User: The target is a DUF739 family protein from Actinomycetaceae.

Target sequence: MTLCATVGHMETIGTGGFDNANTAIGSVLNQYLFECDITKTHFAQVLNANKSVLSRKLRGRVTWSATEIATAAAFLGLEPNDIMPTMQIDGGKVYWQPAPYKPGYARPRTDLLCPRKDSNLRPTA

Starting antibody Fv, numbered sequentially along each chain: VH: QVQLVQSGAEVKKPGSSVKVSCKASGGTFSNYGFSWVRQAPGQGLEWMGGIYPSDGTTNYAQKFQGRVTITADESTSTAYMELSSLRSEDTAVYYCARPVYIPSYWIMDVWGQGTTVTVSS VL: QSVLTQPPSVSEAPRQRVTISCSGSSSNSGRIVVNWYQQLPGKAPKLLIYYSDFRPSGVSDRFSGSKSGTSASLAISGLQSEDEADYYCAALNKSTRVVVFGGGTQLTVL

Backbone model:
């Protein structure tokens, strides 16, 4: 691949694009979580992660594994391709376009986790 | 960088219609929603409606329902807002806006320069 | 709930901290989630905060957002003269997908 620098062209391209695929994944997931009133605490439980790690994934600072992507999609009643970004190369630089957000398409399986018994500091009997 | 360039200022008579264009420069047009927001002189921001070009879904504020039509043309990367049955209180600056990070139209990250519409007899 | 209430004006001395509130009418059990916009005189609005507390890249960390119940707040620390502007909150009704702006708050830096 040529190393021809076209940095100026990057600034005229990349409408909504990211230089990090994980940020693009987090972008569309943020909107589905908001739309469906899914808390970050609940979604972290779905992904078997803590809330701090999830927050970083959503901002693209921690990678999304294939298993996490598949789990997120299944939980939301979507296909993995509904949250996977597409790559564009322009001027020798990689950009990631987030998947198109589809309002009203998510069908979350909010009953997949046992509700945390928040008052349940008692042992399960 | 994403830029939104709007059509020029308009002077209209009461009872007529205005159609404002908003051309998006950049790559993928239909992955993001667009909003139209107006601001009458000395007043606050007022959301008029929005569109998701990917599936054509539109939503309008109740105040404008029946008078506003928002459309998008992917081939020209242009969103449109048409307001009919104009009254003097429709005198305002009209903005288009779209997101950058989150694709929903209510997260208005990029704004057009605004289009002044003046309605007078 | 289609009304967002903001104080019409706030003022504070340079280098101090100011908070601007945004309250929704309590017609649901939901919590308010807002975006915050800054509008400098004669300019188009600029997004400062989305989802109540997320800051886009390029926005100073002097701006922060929070929420509690049906109220949200924008805080501006280390006030500077260029912060003089109108500030708007906005919310999305998730069922109708209609967006509502608050009435705006004029910030004066004394």

Advisor: Every structure and change in binding described here is a prediction rather than a measurement.

User: What happens with heavy-chain N31T and Y52E plus light-chain L92A?

Advisor: This mutant ranks far lower. In the parent sequence, heavy-chain N31 hydrogen-bonds to the backbone of target P98, heavy-chain Y52 rests on target Y101 and P103, and light-chain L92 touches target F34. The mutant cannot be placed reliably, so the cause is unresolved.

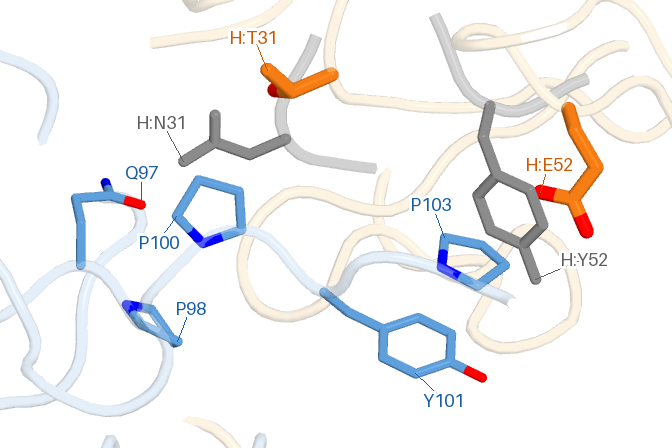
Heavy-chain N31T and Y52E near target P98, P100, Y101 and P103, with old side chains gray, new ones orange and target residues blue. Here and below, any dashes link polar atoms that lie close in one sampled model; some don't hold up in repeat predictions, and the text doesn't count them.

User: And light-chain V33I with F54Y?

Advisor: The pair is predicted to improve binding and enters the parent sequence. In CDR-L1, I33 keeps valine's contact with target F34. In CDR-L2, F54 only grazes the target, whereas Y54 lies against target H9 and hydrogen-bonds to K40. The added hydroxyl may help, but the pose also shifts, so credit is uncertain.

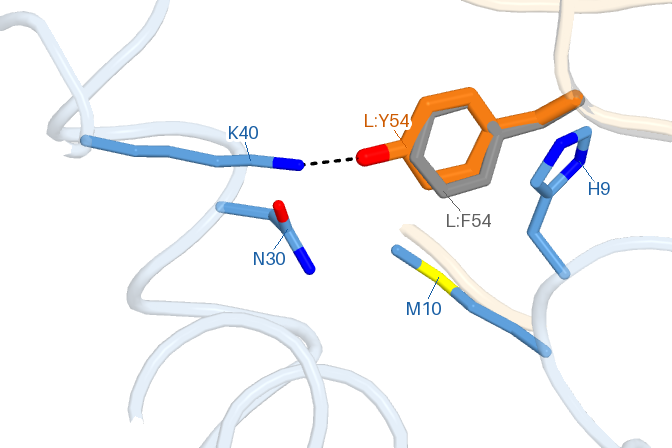
Light-chain F54Y near target H9, N30 and K40, with the old binder superposed on the new pose.

User: What about heavy-chain Y52F with light-chain R55M?

Advisor: The calculation strongly disfavors them. In CDR-H2, F52 loses the hydroxyl but still contacts target Y101 and P103. Light-chain position 55 loses its backbone hydrogen bond to target H9, and heavy-chain Y101 loses packing with target M10, T23 and S27. Either replacement could be responsible.

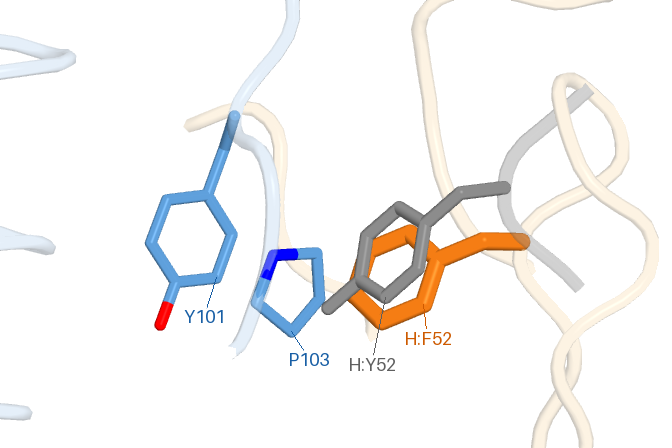
Heavy-chain Y52F beside target Y101 and P103.

User: How do heavy-chain T28V and Y52R fare with light-chain D53T?

Advisor: They rank much worse, and no dependable pose emerges. Valine removes the hydroxyl with which heavy-chain T28 can bond to target Q88, while arginine puts a flexible, charged group where a ring meets target Y101 and P103. Both are plausible costs. Light-chain D53 has no consistent contact to lose.

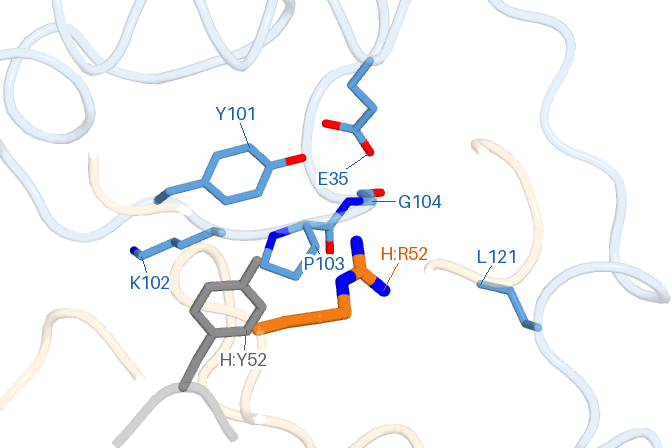
Heavy-chain Y52R near target Y101 and P103, with the mutant superposed on the parent's pose.

User: What do heavy-chain T28Q and Y101G do?

Advisor: Together they are predicted to be strongly deleterious. Q28 touches target Q88 and Q97 but lacks threonine's hydrogen bond. In CDR-H3, glycine gives up tyrosine's packing on target M10, F18, T23 and S27 and its hydrogen bonds to S27 and L58. Neighboring heavy-chain I102 also loses contacts.

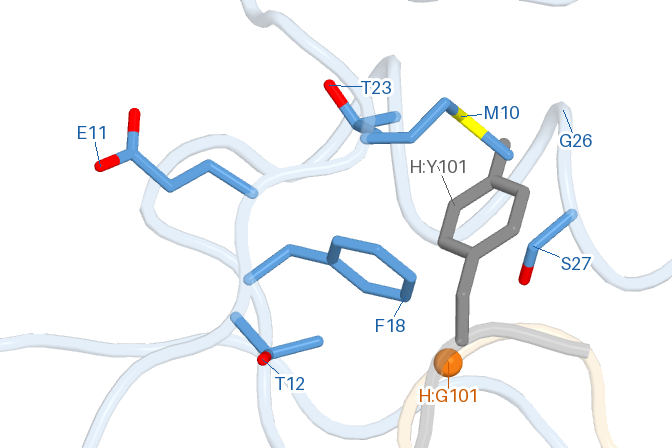
Heavy-chain Y101G near target M10, F18, T23 and S27.

User: Suppose heavy-chain T28Q comes with light-chain G30D?

Advisor: That mutant ranks lower. Heavy-chain Q28 touches target Q97, but the bond to Q88 is gone, perhaps because glutamine is too long to take threonine's place. Light-chain position 30 makes no lasting contact either way.

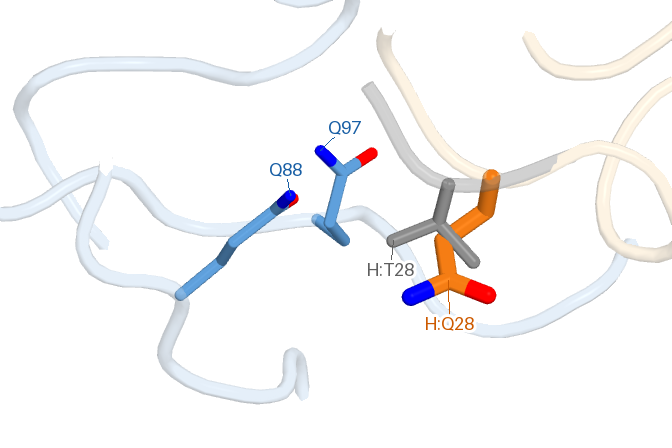
Heavy-chain T28Q beside target Q88 and Q97.

User: How about heavy-chain V100N and I102G with light-chain K94R?

Advisor: These are predicted to be beneficial, and all three join the parent sequence. In CDR-L3, R94 keeps lysine's salt bridge to target D37 and hydrogen bond to the F34 backbone, and light-chain R31 gains a bridge to D37. CDR-H3 actually sheds packing: position 100 leaves target T12, position 102 leaves N30 and Q31, and heavy-chain Y101 leaves M10, F18 and T23. Better charge pairing or a more relaxed loop might compensate, but no replacement is isolated.

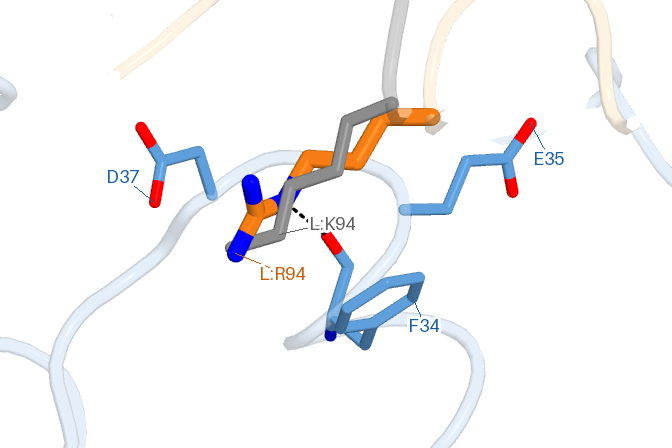
Light-chain K94R beside target F34, E35 and D37.

User: And heavy-chain W106N with light-chain R94M?

Advisor: They are predicted to impair binding severely. Heavy-chain W106 hydrogen-bonds to target Q31 and packs against F34, both of which the smaller asparagine hardly reaches. Light-chain M94 still touches target F34 and D37 but loses the hydrogen bond and, being uncharged, the salt bridge. Both losses probably matter.

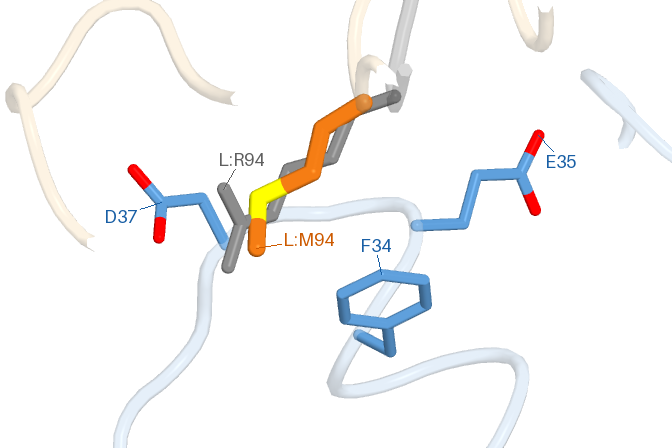
Light-chain R94M beside target F34, E35 and D37.

User: What does heavy-chain Y101G do alone?

Advisor: It ranks higher and is carried into the parent sequence. The tyrosine now only brushes target F18 and S27, so little is sacrificed. With glycine, heavy-chain Y32 and N100 hydrogen-bond to the backbone of target G17, although bonds to G14, T15 and G16 disappear. Removing an idle ring may let the loop settle. The earlier Y101G mutant removed a well-engaged tyrosine and also carried T28Q, which could explain the difference.

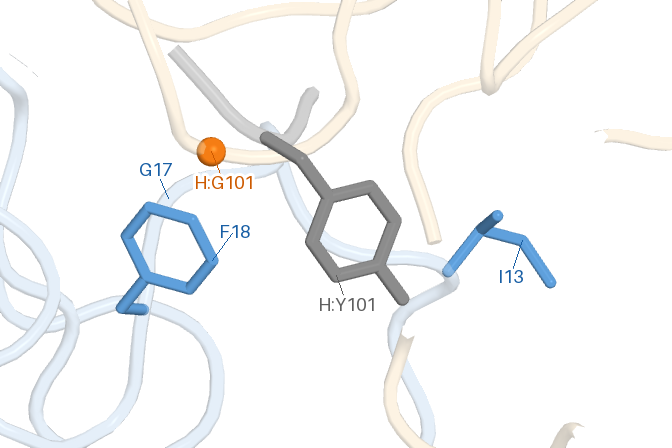
Heavy-chain Y101G near target I13, G17 and F18.

User: What about heavy-chain T28Q and N31S with light-chain G30D?

Advisor: The combination is disfavored by the calculation. In CDR-H1, Q28 touches target Q97 as threonine does, while S31 keeps the bond to the target P98 backbone but loses P100. Light-chain D30 finds no stable partner.

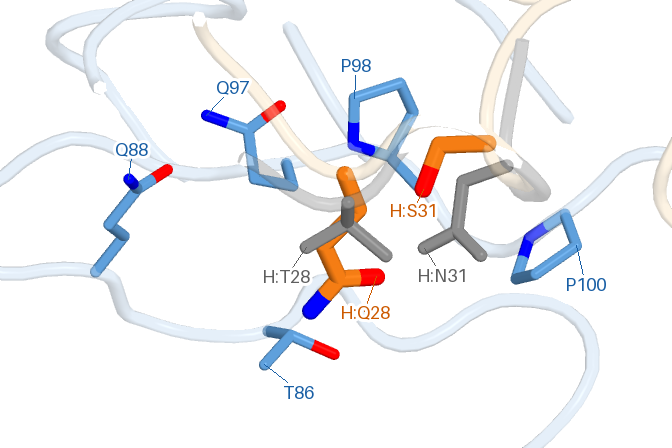
Heavy-chain N31S and T28Q near target Q97, P98 and P100.

User: And heavy-chain N31S by itself?

Advisor: It is predicted to be deleterious. Serine still bonds to the target P98 backbone but packs on P98 instead of P100, and heavy-chain S54 also leaves P100. Asparagine's extra reach seems useful for covering that proline.

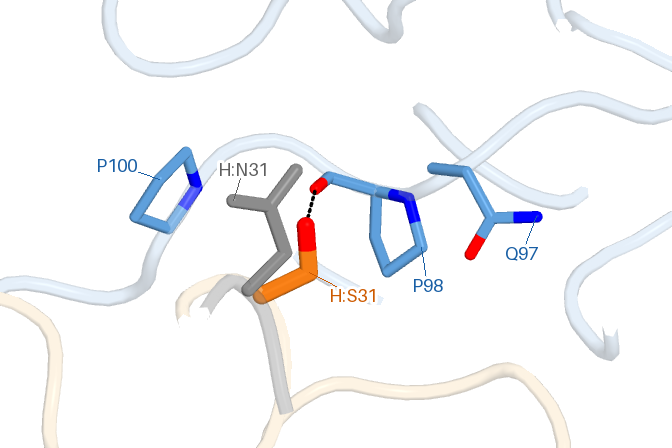
Heavy-chain N31S beside target P98 and P100.

User: How does heavy-chain Y52F fare with light-chain I33V and R94G?

Advisor: This mutant ranks worse. Heavy-chain F52 and light-chain V33 keep their predecessors' contacts. Light-chain G94 loses the salt bridge to target D37, the bond to the F34 backbone and most of its packing, making it the likeliest cause.

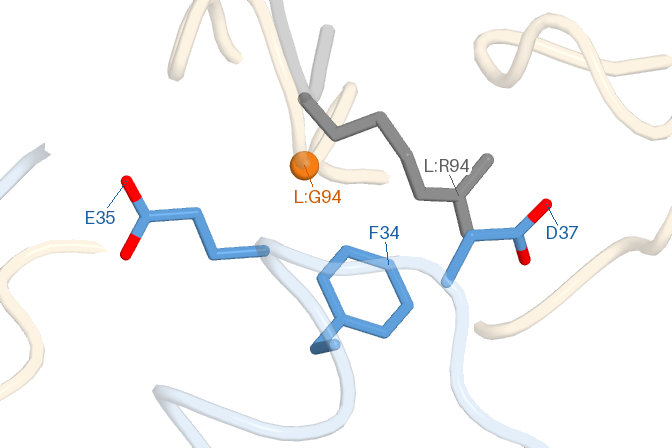
Light-chain R94G beside target F34, E35 and D37.

User: What happens with heavy-chain Y52W and D55M?

Advisor: The calculation heavily disfavors the pair. W52 still sits on target Y101 and P103, and M55 packs on target K102, P103 and Y105, more closely than aspartate. Heavy-chain S54 loses target P100, but the contacts do not explain so large a drop.

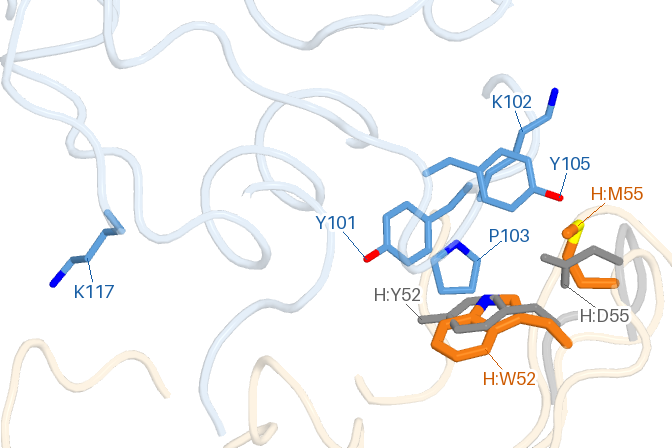
Heavy-chain D55M and Y52W near target Y101, K102, P103 and Y105.

User: And heavy-chain T28Q with just N31S?

Advisor: They rank far lower. Although Q28 adds a backbone hydrogen bond to target Q97, S31 again loses target P100. The contacts do not show why the penalty exceeds that of the version with light-chain G30D.

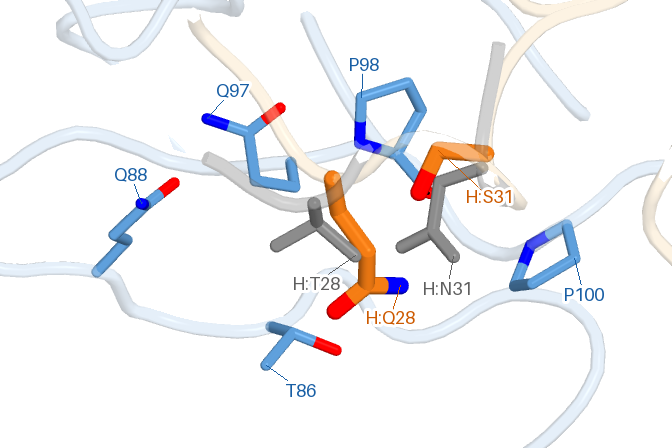
Heavy-chain N31S and T28Q near target Q88, Q97, P98 and P100.

User: What about heavy-chain T28Q alone?

Advisor: It is predicted to impair binding. Both side chains touch target Q97, and neither bonds to Q88 here. Heavy-chain S54 and P103 lose target P100 and P98, respectively, but that also happens in mutants retaining T28, so the reason remains unclear.

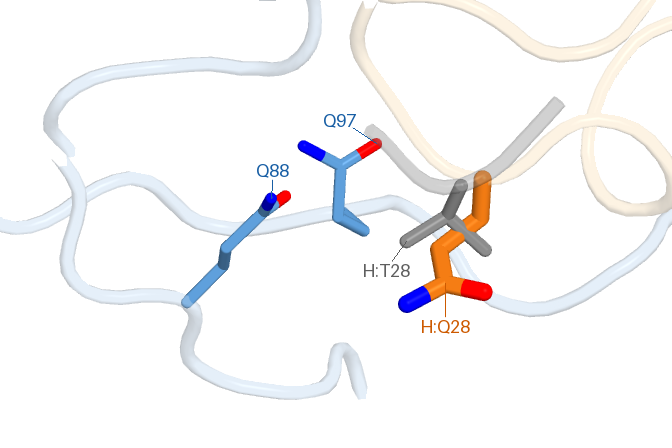
Heavy-chain T28Q beside target Q88 and Q97.

User: Which design is best overall?

Advisor: The one carrying heavy-chain V100N, Y101G and I102G and light-chain V33I, F54Y and K94R. It ranks far higher than the start, with a confidently modelled interface.

Final sequence: VH: QVQLVQSGAEVKKPGSSVKVSCKASGGTFSNYGFSWVRQAPGQGLEWMGGIYPSDGTTNYAQKFQGRVTITADESTSTAYMELSSLRSEDTAVYYCARPNGGPSYWIMDVWGQGTTVTVSS VL: QSVLTQPPSVSEAPRQRVTISCSGSSSNSGRIIVNWYQQLPGKAPKLLIYYSDYRPSGVSDRFSGSKSGTSASLAISGLQSEDEADYYCAALNRSTRVVVFGGGTQLTVL

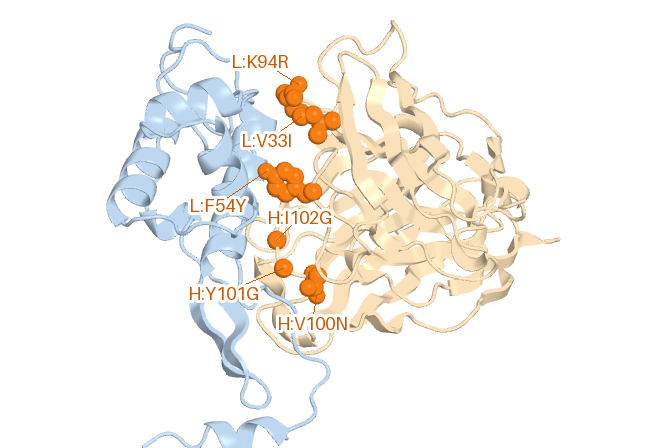
The final complex, with the target pale blue, the binder pale orange and side chains that differ from the start as orange spheres.

User: What does this target want from a binder?

Advisor: The predictions favor nonpolar packing around target F34, from light-chain I33, Y51 and L92, and positive charge beside it: light-chain R31 and R94 pair with target D37, and R97 with E35. Target N30 and Q31 take hydrogen bonds from light-chain Y51 and Y54 and heavy-chain S104 and W106.

Along target Q97 to P103, the calculation prefers compact heavy-chain T28, the amide of N31 and the rings of Y32 and Y52. In CDR-H3, it favors glycines at 101 and 102, with N100 bonding to the target G17 backbone and heavy-chain P103 against target S27 and V28. Glycine at 101 is favored only after that tyrosine has lost its packing.

Heavy-chain T28Q and N31S are each disfavored alone. The predictions also argue against replacing heavy-chain Y52, shrinking heavy-chain W106 or removing the charge at light-chain 94, though that evidence comes only from combined replacements.